Side-chain changes in a nanobody against a peptidyl-prolyl cis-trans isomerase

The target was a eukaryotic peptidyl-prolyl cis-trans isomerase: MSVTLHTTRGDIKLEIFCESVPKTAENFLALCASDYYNGSPFHRMIPGFMVQTGSPASDPKSKTSASIYDTPNQLFEDEIRPALRHNARGIVSMANKGAHSNGSQFFITFAPAPHLDGKNTVFGKVLEGTEVLDELEKLEVDKKSRPKERVEIKDVTMHANPLAE

The starting nanobody, numbered sequentially along its chain, was: QVQLQESGGGLVQAGGSLRLSCAVSGSVFIIDSADWYRQAPGKQRELVASLYSDGRTDYADSVKGRFTITRDNAKNTVYLQMNSLKPEDTAVYYCHAYLTRLDRVPESFEYWGQGTQVTVSS

The predicted pose of the binder on its target:
Amino acid sequence: MSVTLHTTRGDIKLEIFCESVPKTAENFLALCASDYYNGSPFHRMIPGFMVQTGSPASDPKSKTSASIYDTPNQLFEDEIRPALRHNARGIVSMANKGAHSNGSQFFITFAPAPHLDGKNTVFGKVLEGTEVLDELEKLEVDKKSRPKERVEIKDVTMHANPLAE
Amino acid sequence: QVQLQESGGGLVQAGGSLRLSCAVSGSVFIIDSADWYRQAPGKQRELVASLYSDGRTDYADSVKGRFTITRDNAKNTVYLQMNSLKPEDTAVYYCHAYLTRLDRVPESFEYWGQGTQVTVSS
Repeated sequence: MSVTLHTTRGDIKLEIFCESVPKTAENFLALCASDYYNGSPFHRMIPGFMVQTGSPASDPKSKTSASIYDTPNQLFEDEIRPALRHNARGIVSMANKGAHSNGSQFFITFAPAPHLDGKNTVFGKVLEGTEVLDELEKLEVDKKSRPKERVEIKDVTMHANPLAE
Repeated sequence: QVQLQESGGGLVQAGGSLRLSCAVSGSVFIIDSADWYRQAPGKQRELVASLYSDGRTDYADSVKGRFTITRDNAKNTVYLQMNSLKPEDTAVYYCHAYLTRLDRVPESFEYWGQGTQVTVSS
């Protein structure tokens, strides 16, 4: 399954690994389908590392990370798969604040980040829109790596698998 | 855990040069930003130089053209090159940084060093 993030800097198309990480994929796709990510800023960007998004637009401080699941604090368990690694630019992975604390926030790598393997759930990869990643990586940031110019996910288009018919 | 440790301070004659180093120990981090502050006796701590993760730098007016902040990612070290030193540059110099700890990604935390004395004699 794939989705397109329509950002204020252009489109990023993601493959979502539904079979490998079914709980993480269900959460992400449900949040996309419910317009939860609409207006979500790219609120943290570190050149040579990653860009982070997925806090709802209703939280201007970008601190909210909550899943669809009815659990304490709306957080859910990691889905670590040895075959899914932070080994390239364009890996899509869940942000967290320790083991088993996945919510809505996620990041896209700018470079291999093998120190995250076994810690953050990899659930997708960028298929198209690497030029948008290049633009995000050039944003001016403050001392906490927060972009000074607002760049956001405008909305999300969900696709059937483009290679399956 | 993560610590900042300054070195390179000392006594130097006016017009001389020093290079301060701020080594970041604890090996599992990314530098979001680094700064040098200084505090002279009886004065408030002041920002001297800043380096951002996007590579931009800023300097206090009193040091522009004389001081340069840089970093060496391979050594996890931030430097302050101080040229054309003046007696008014005499202060304790502090390293300050926001770091993304690689065991708590993605989140940044604030850290301070213990300071290093720079004394510029006339």

All structures and binding effects described here were predicted by a model, not measured in experiments.

1. Ser53→Thr changed a CDR2 residue of the binder that hydrogen-bonded to target Ser145. Predicted binding was essentially unchanged, and the starting design remained the reference, the best design so far. Thr53 lay against target Pro47 instead, and the backbone of binder Pro106 gained a hydrogen bond to target Arg44. These gains may have offset the lost bond.

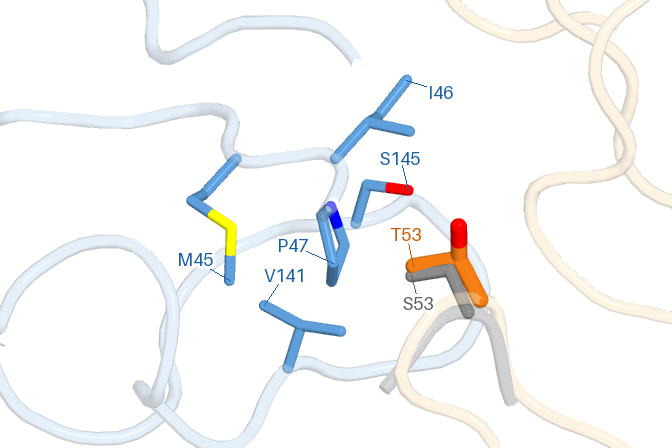
Ser53→Thr near target Pro47 and Ser145, with the old side chain in gray, the new one in orange and target residues in blue. In every panel, a dashed line is a polar contact in that particular model; the discussion ignores those that don't recur across predictions.

2. Tyr98→Ser replaced a CDR3 ring that rested against target Lys143 and Lys144. By the model, the variant was far less likely to bind. It could not be placed reliably on the target. An aromatic ring can cover the hydrocarbon stems of lysines, and serine was probably too small to do so.

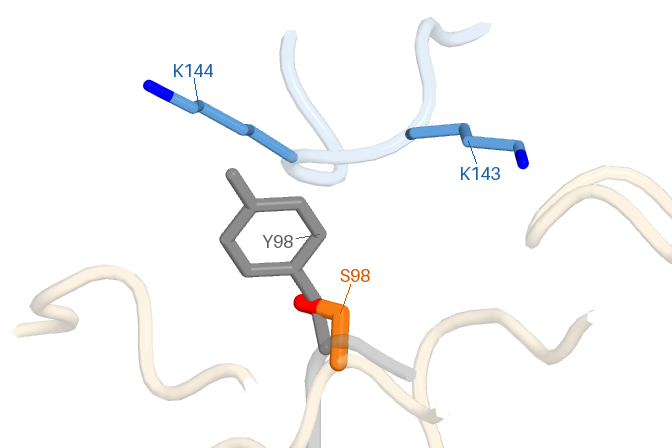
Tyr98→Ser beside target Lys143 and Lys144.

3. Tyr98→Val put a branched aliphatic group in place of the same ring beside target Lys143 and Lys144. Predicted binding was greatly reduced. Again no dependable arrangement emerged, suggesting that hydrophobic character could not substitute for the reach and flat face of tyrosine.

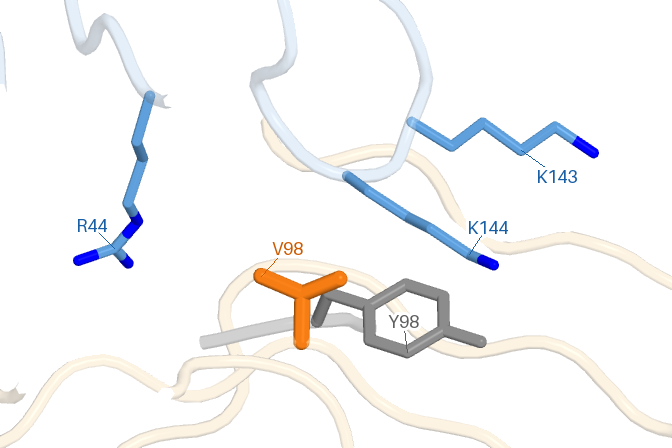
Tyr98→Val with target Arg44, Lys143 and Lys144.

4. Arg56→Gly removed a CDR2 side chain. The arginine had leaned on target Glu140, formed a salt bridge with it and hydrogen-bonded to the backbone of Val141, while lying near the like charge of Lys148. The change was predicted to destabilize the complex severely. The binding geometry became uncertain, probably because the lost attractions outweighed any relief from repulsion; glycine may also have loosened the loop.

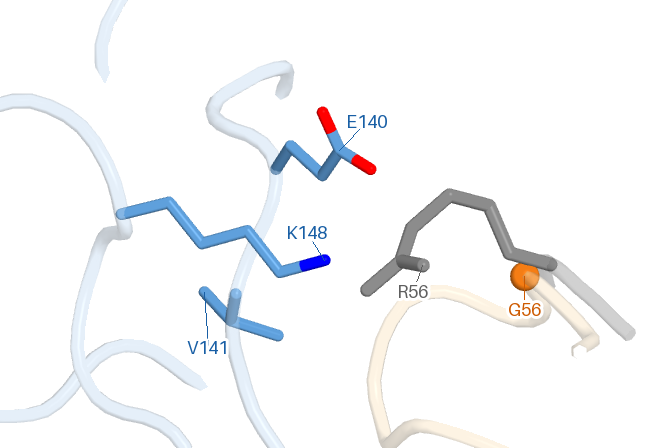
Arg56→Gly near target Glu140, Val141 and Lys148.

5. Tyr52→Phe took the hydroxyl from a CDR2 ring lying against target Asp142 and Lys143. The variant was predicted to bind about as tightly as the reference and was not carried forward. Phe52 kept the same contacts, which implied that the ring mattered more than its hydroxyl.

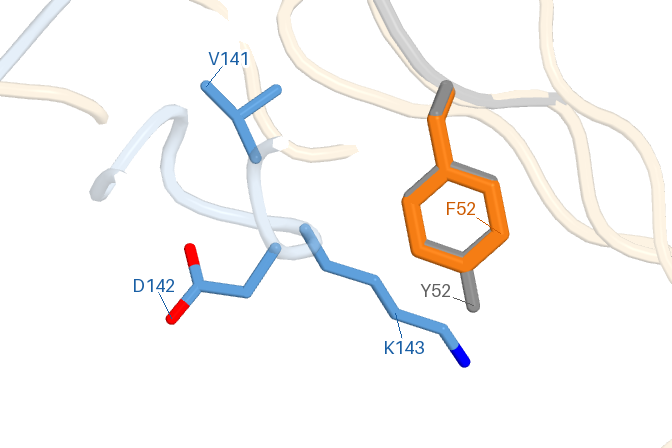
Tyr52→Phe alongside target Val141, Asp142 and Lys143.

6. Tyr98→Asp exchanged the binder's ring at target Lys143 and Lys144 for a short acid. The model made this design far less likely to bind. It found no convincing placement, despite the complementary charge. Together with serine and valine, aspartate suggested that this position depended on broad packing against the lysines.

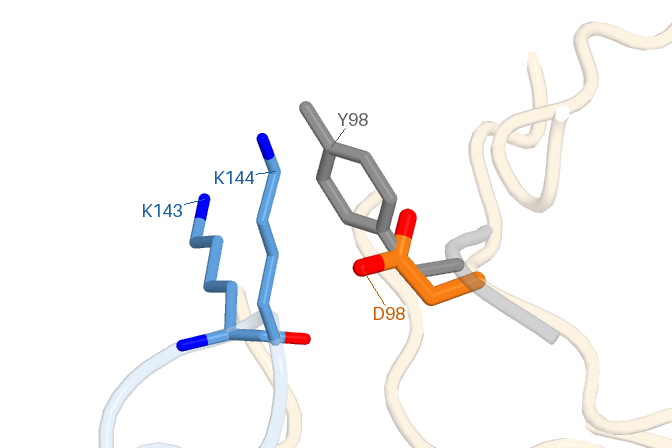
Tyr98→Asp, overlaid on the reference pose, with target Lys143 and Lys144.

7. Ser53→Pro replaced the binder's hydrogen-bonding partner for target Ser145 with a rigid ring. Predicted binding was reduced. Pro53 pressed against target Val141, Asp142 and Lys143, and binder Arg104 reached target Asp142's distant fellow interface residue Asn96, but binder Tyr52 lost contact with Asp142. Because threonine had given up the Ser145 bond without penalty, backbone restriction or disturbance of Tyr52 was the likelier cause.

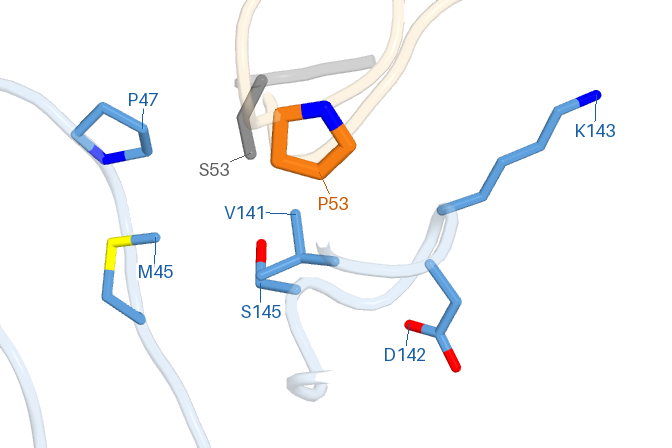
Ser53→Pro among target Val141, Asp142, Lys143 and Ser145.

8. Asp54→Glu lengthened a CDR2 acid that touched target Val141 and hydrogen-bonded to its backbone. Predicted binding was about the same, so the reference stood. Glu54 kept the hydrogen bond, although it lost the packing and approached the like charge of target Glu140. The preserved bond may have been what counted most.

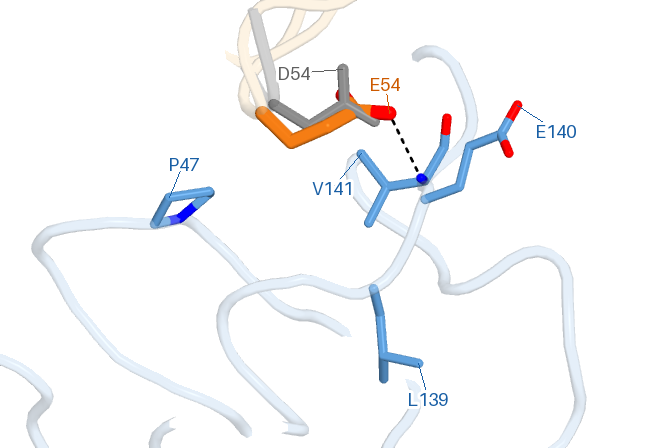
Asp54→Glu near target Glu140 and Val141.

9. Asp103→Glu lengthened a CDR3 acid that only grazed target Lys119. The variant was predicted to bind more tightly and became the reference. Glu103 made just a glancing contact with target Gly98, so the contacts did not explain the gain.

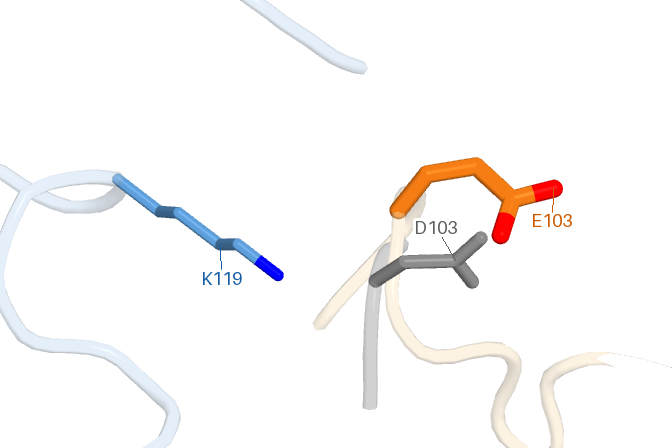
Asp103→Glu beside target Lys119.

10. Ser108→Asp added a charge at a CDR3 position on the fringe of target Arg44 and Lys144. Against the new reference, predicted binding was sharply reduced. No reliable structure was obtained to show why. An acid might have seemed suited to these basic neighbours, but stripping water from a carboxylate can cost more than an imperfect ion pair returns.

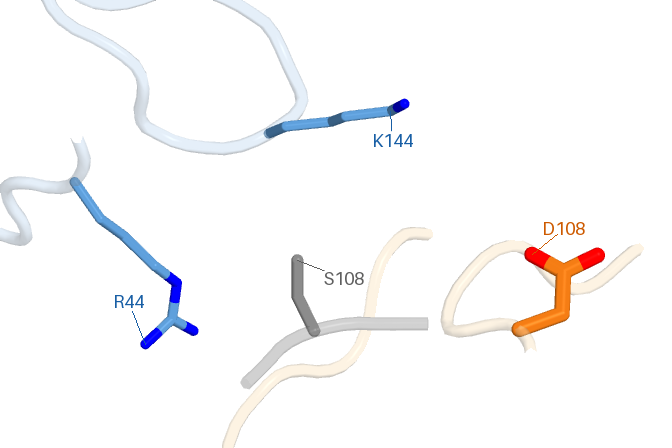
Ser108→Asp, overlaid on the reference pose, with target Arg44 and Lys144.

11. Tyr52→Lys substituted a flexible cation for the binder's ring against target Asp142 and Lys143. The design was predicted to bind far more weakly. The nanobody shifted, Lys52 sat near the like charge of target Lys148, and target Lys143 lost both its packing with binder Asp35 and its hydrogen bond with binder Ser50. Since phenylalanine had been tolerated, loss of the ring and added repulsion probably disrupted the site that held Lys143.

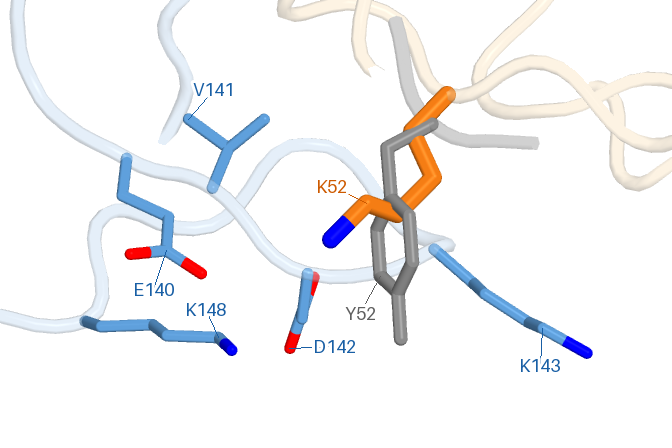
Tyr52→Lys with target Asp142, Lys143 and Lys148.

12. Pro106→Met changed a CDR3 residue that, in the reference, rested on target Ala95. The change was predicted to stabilize the complex and was carried forward with Glu103. Met106 reached target Ser65, Lys97 and Gln105, while its backbone hydrogen-bonded to Gln52 and to the backbone of Asn96. Binder Val105 also settled against target Phe107. Methionine offered a longer, adaptable side chain and the backbone NH that proline lacks, and either could have helped.

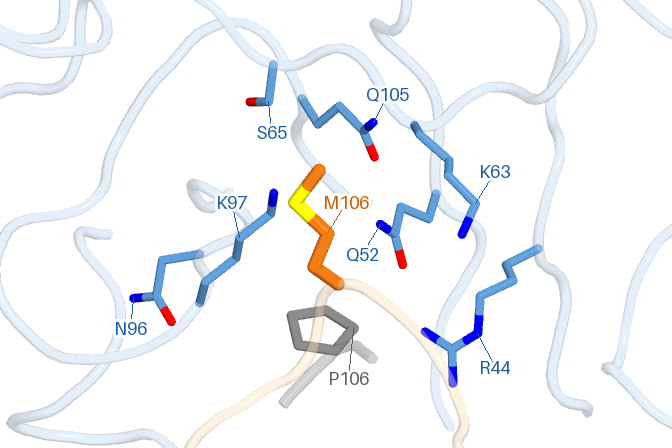
Pro106→Met among target Gln52, Ser65, Asn96, Lys97 and Gln105.

13. Phe29→Ile exchanged a CDR1 ring, which lay against target Phe49 and His115 in the reference, for a smaller branched group. Predicted binding was improved, and this variant became the reference. Ile29 kept the same partners. Elsewhere, binder Glu103 met target Lys119 in a salt bridge, and binder Val105 gained a main-chain hydrogen bond with target Asn96 while parting from Leu116. The benefit may therefore have been indirect, with reduced bulk letting CDR3 seat differently.

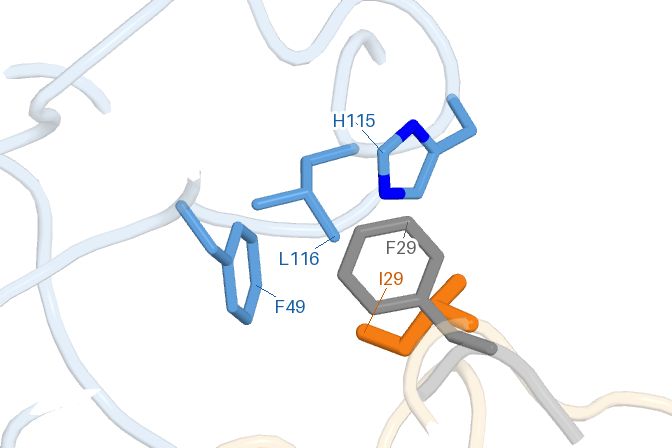
Phe29→Ile beside target Phe49, His115 and Leu116.

14. Ser108→Asp was tried again, now in a binder that also carried Met106 and Ile29; the serine still only brushed target Arg44 and Lys144. By the model, the variant was less likely to bind, and it was dropped. Asp108 touched Lys144 without forming a salt bridge, and binder Met106 lost its packing against target Asn96. The penalty was smaller than before, but both trials were consistent with a poorly compensated charge unsettling CDR3.

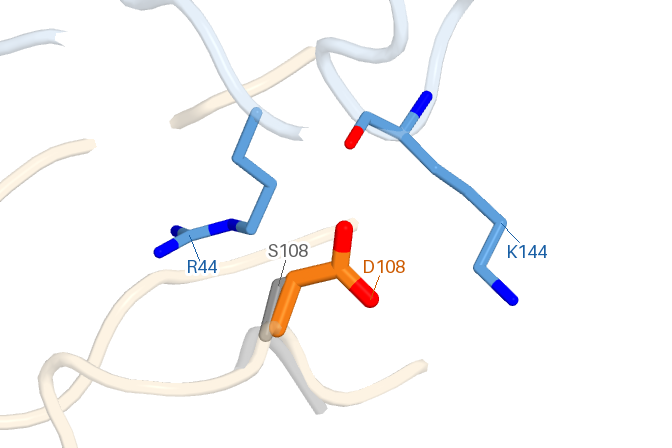
Ser108→Asp near target Arg44 and Lys144.

15. Ser33→Glu enlarged a CDR1 residue that sat against target Lys143 and hydrogen-bonded to its backbone. The change was predicted to destabilize the complex greatly. The model could not settle on a binding mode. Glutamate probably crowded a close-fitting spot, and it could not donate a hydrogen bond as the serine hydroxyl could.

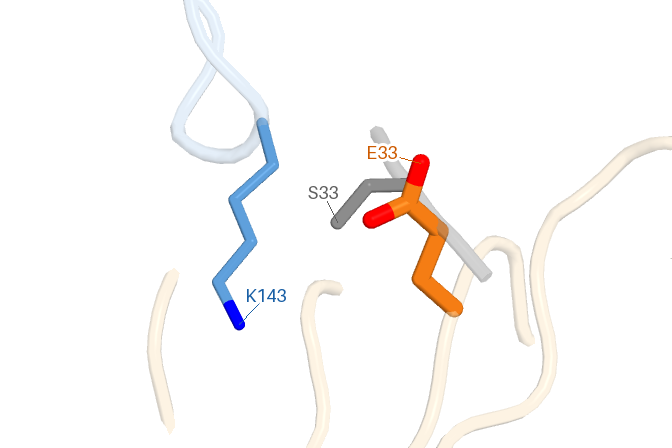
Ser33→Glu beside target Lys143.

The best design overall came from trial 13 and carried Phe29→Ile + Asp103→Glu + Pro106→Met. It was predicted to bind far more tightly than the starting nanobody, and its interface was modelled with confidence.

Its sequence was: QVQLQESGGGLVQAGGSLRLSCAVSGSVIIIDSADWYRQAPGKQRELVASLYSDGRTDYADSVKGRFTITRDNAKNTVYLQMNSLKPEDTAVYYCHAYLTRLERVMESFEYWGQGTQVTVSS

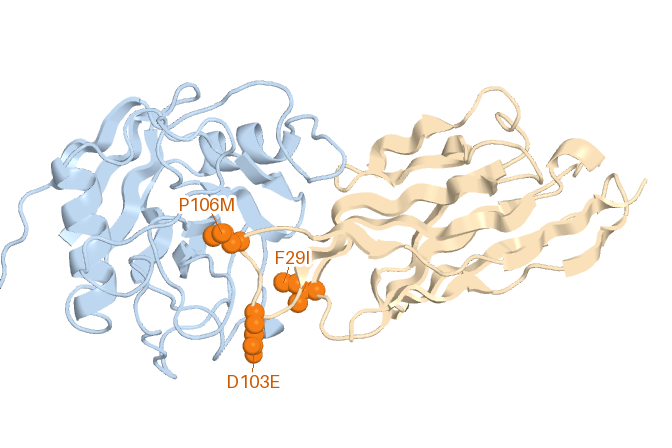
The final complex, with the target in pale blue, the binder in pale orange and the side chains that differ from the start as orange spheres.

The predictions favored a binder that fitted closely around the target's stretch from Glu140 to Ser145, especially Lys143. On the binder, this meant an aromatic ring at position 52, tyrosine at 98 and a small hydrogen-bonding residue at 33, with Asp35 and Ser50 as polar partners for that lysine. Arg56 paired with target Glu140. Position 53 accepted serine or threonine, and position 54 accepted either acid.

The predicted gains lay elsewhere in the interface: isoleucine at binder position 29 against target Phe49 and His115, glutamate at 103 within reach of target Lys119, and methionine at 106 with its backbone paired to target Asn96. The predictions argued against small residues at 98, glycine at 56, lysine at 52 and proline at 53. They also disfavored adding an acid merely because a target lysine was near, since doing so at 33, 98 or 108 reduced predicted binding every time.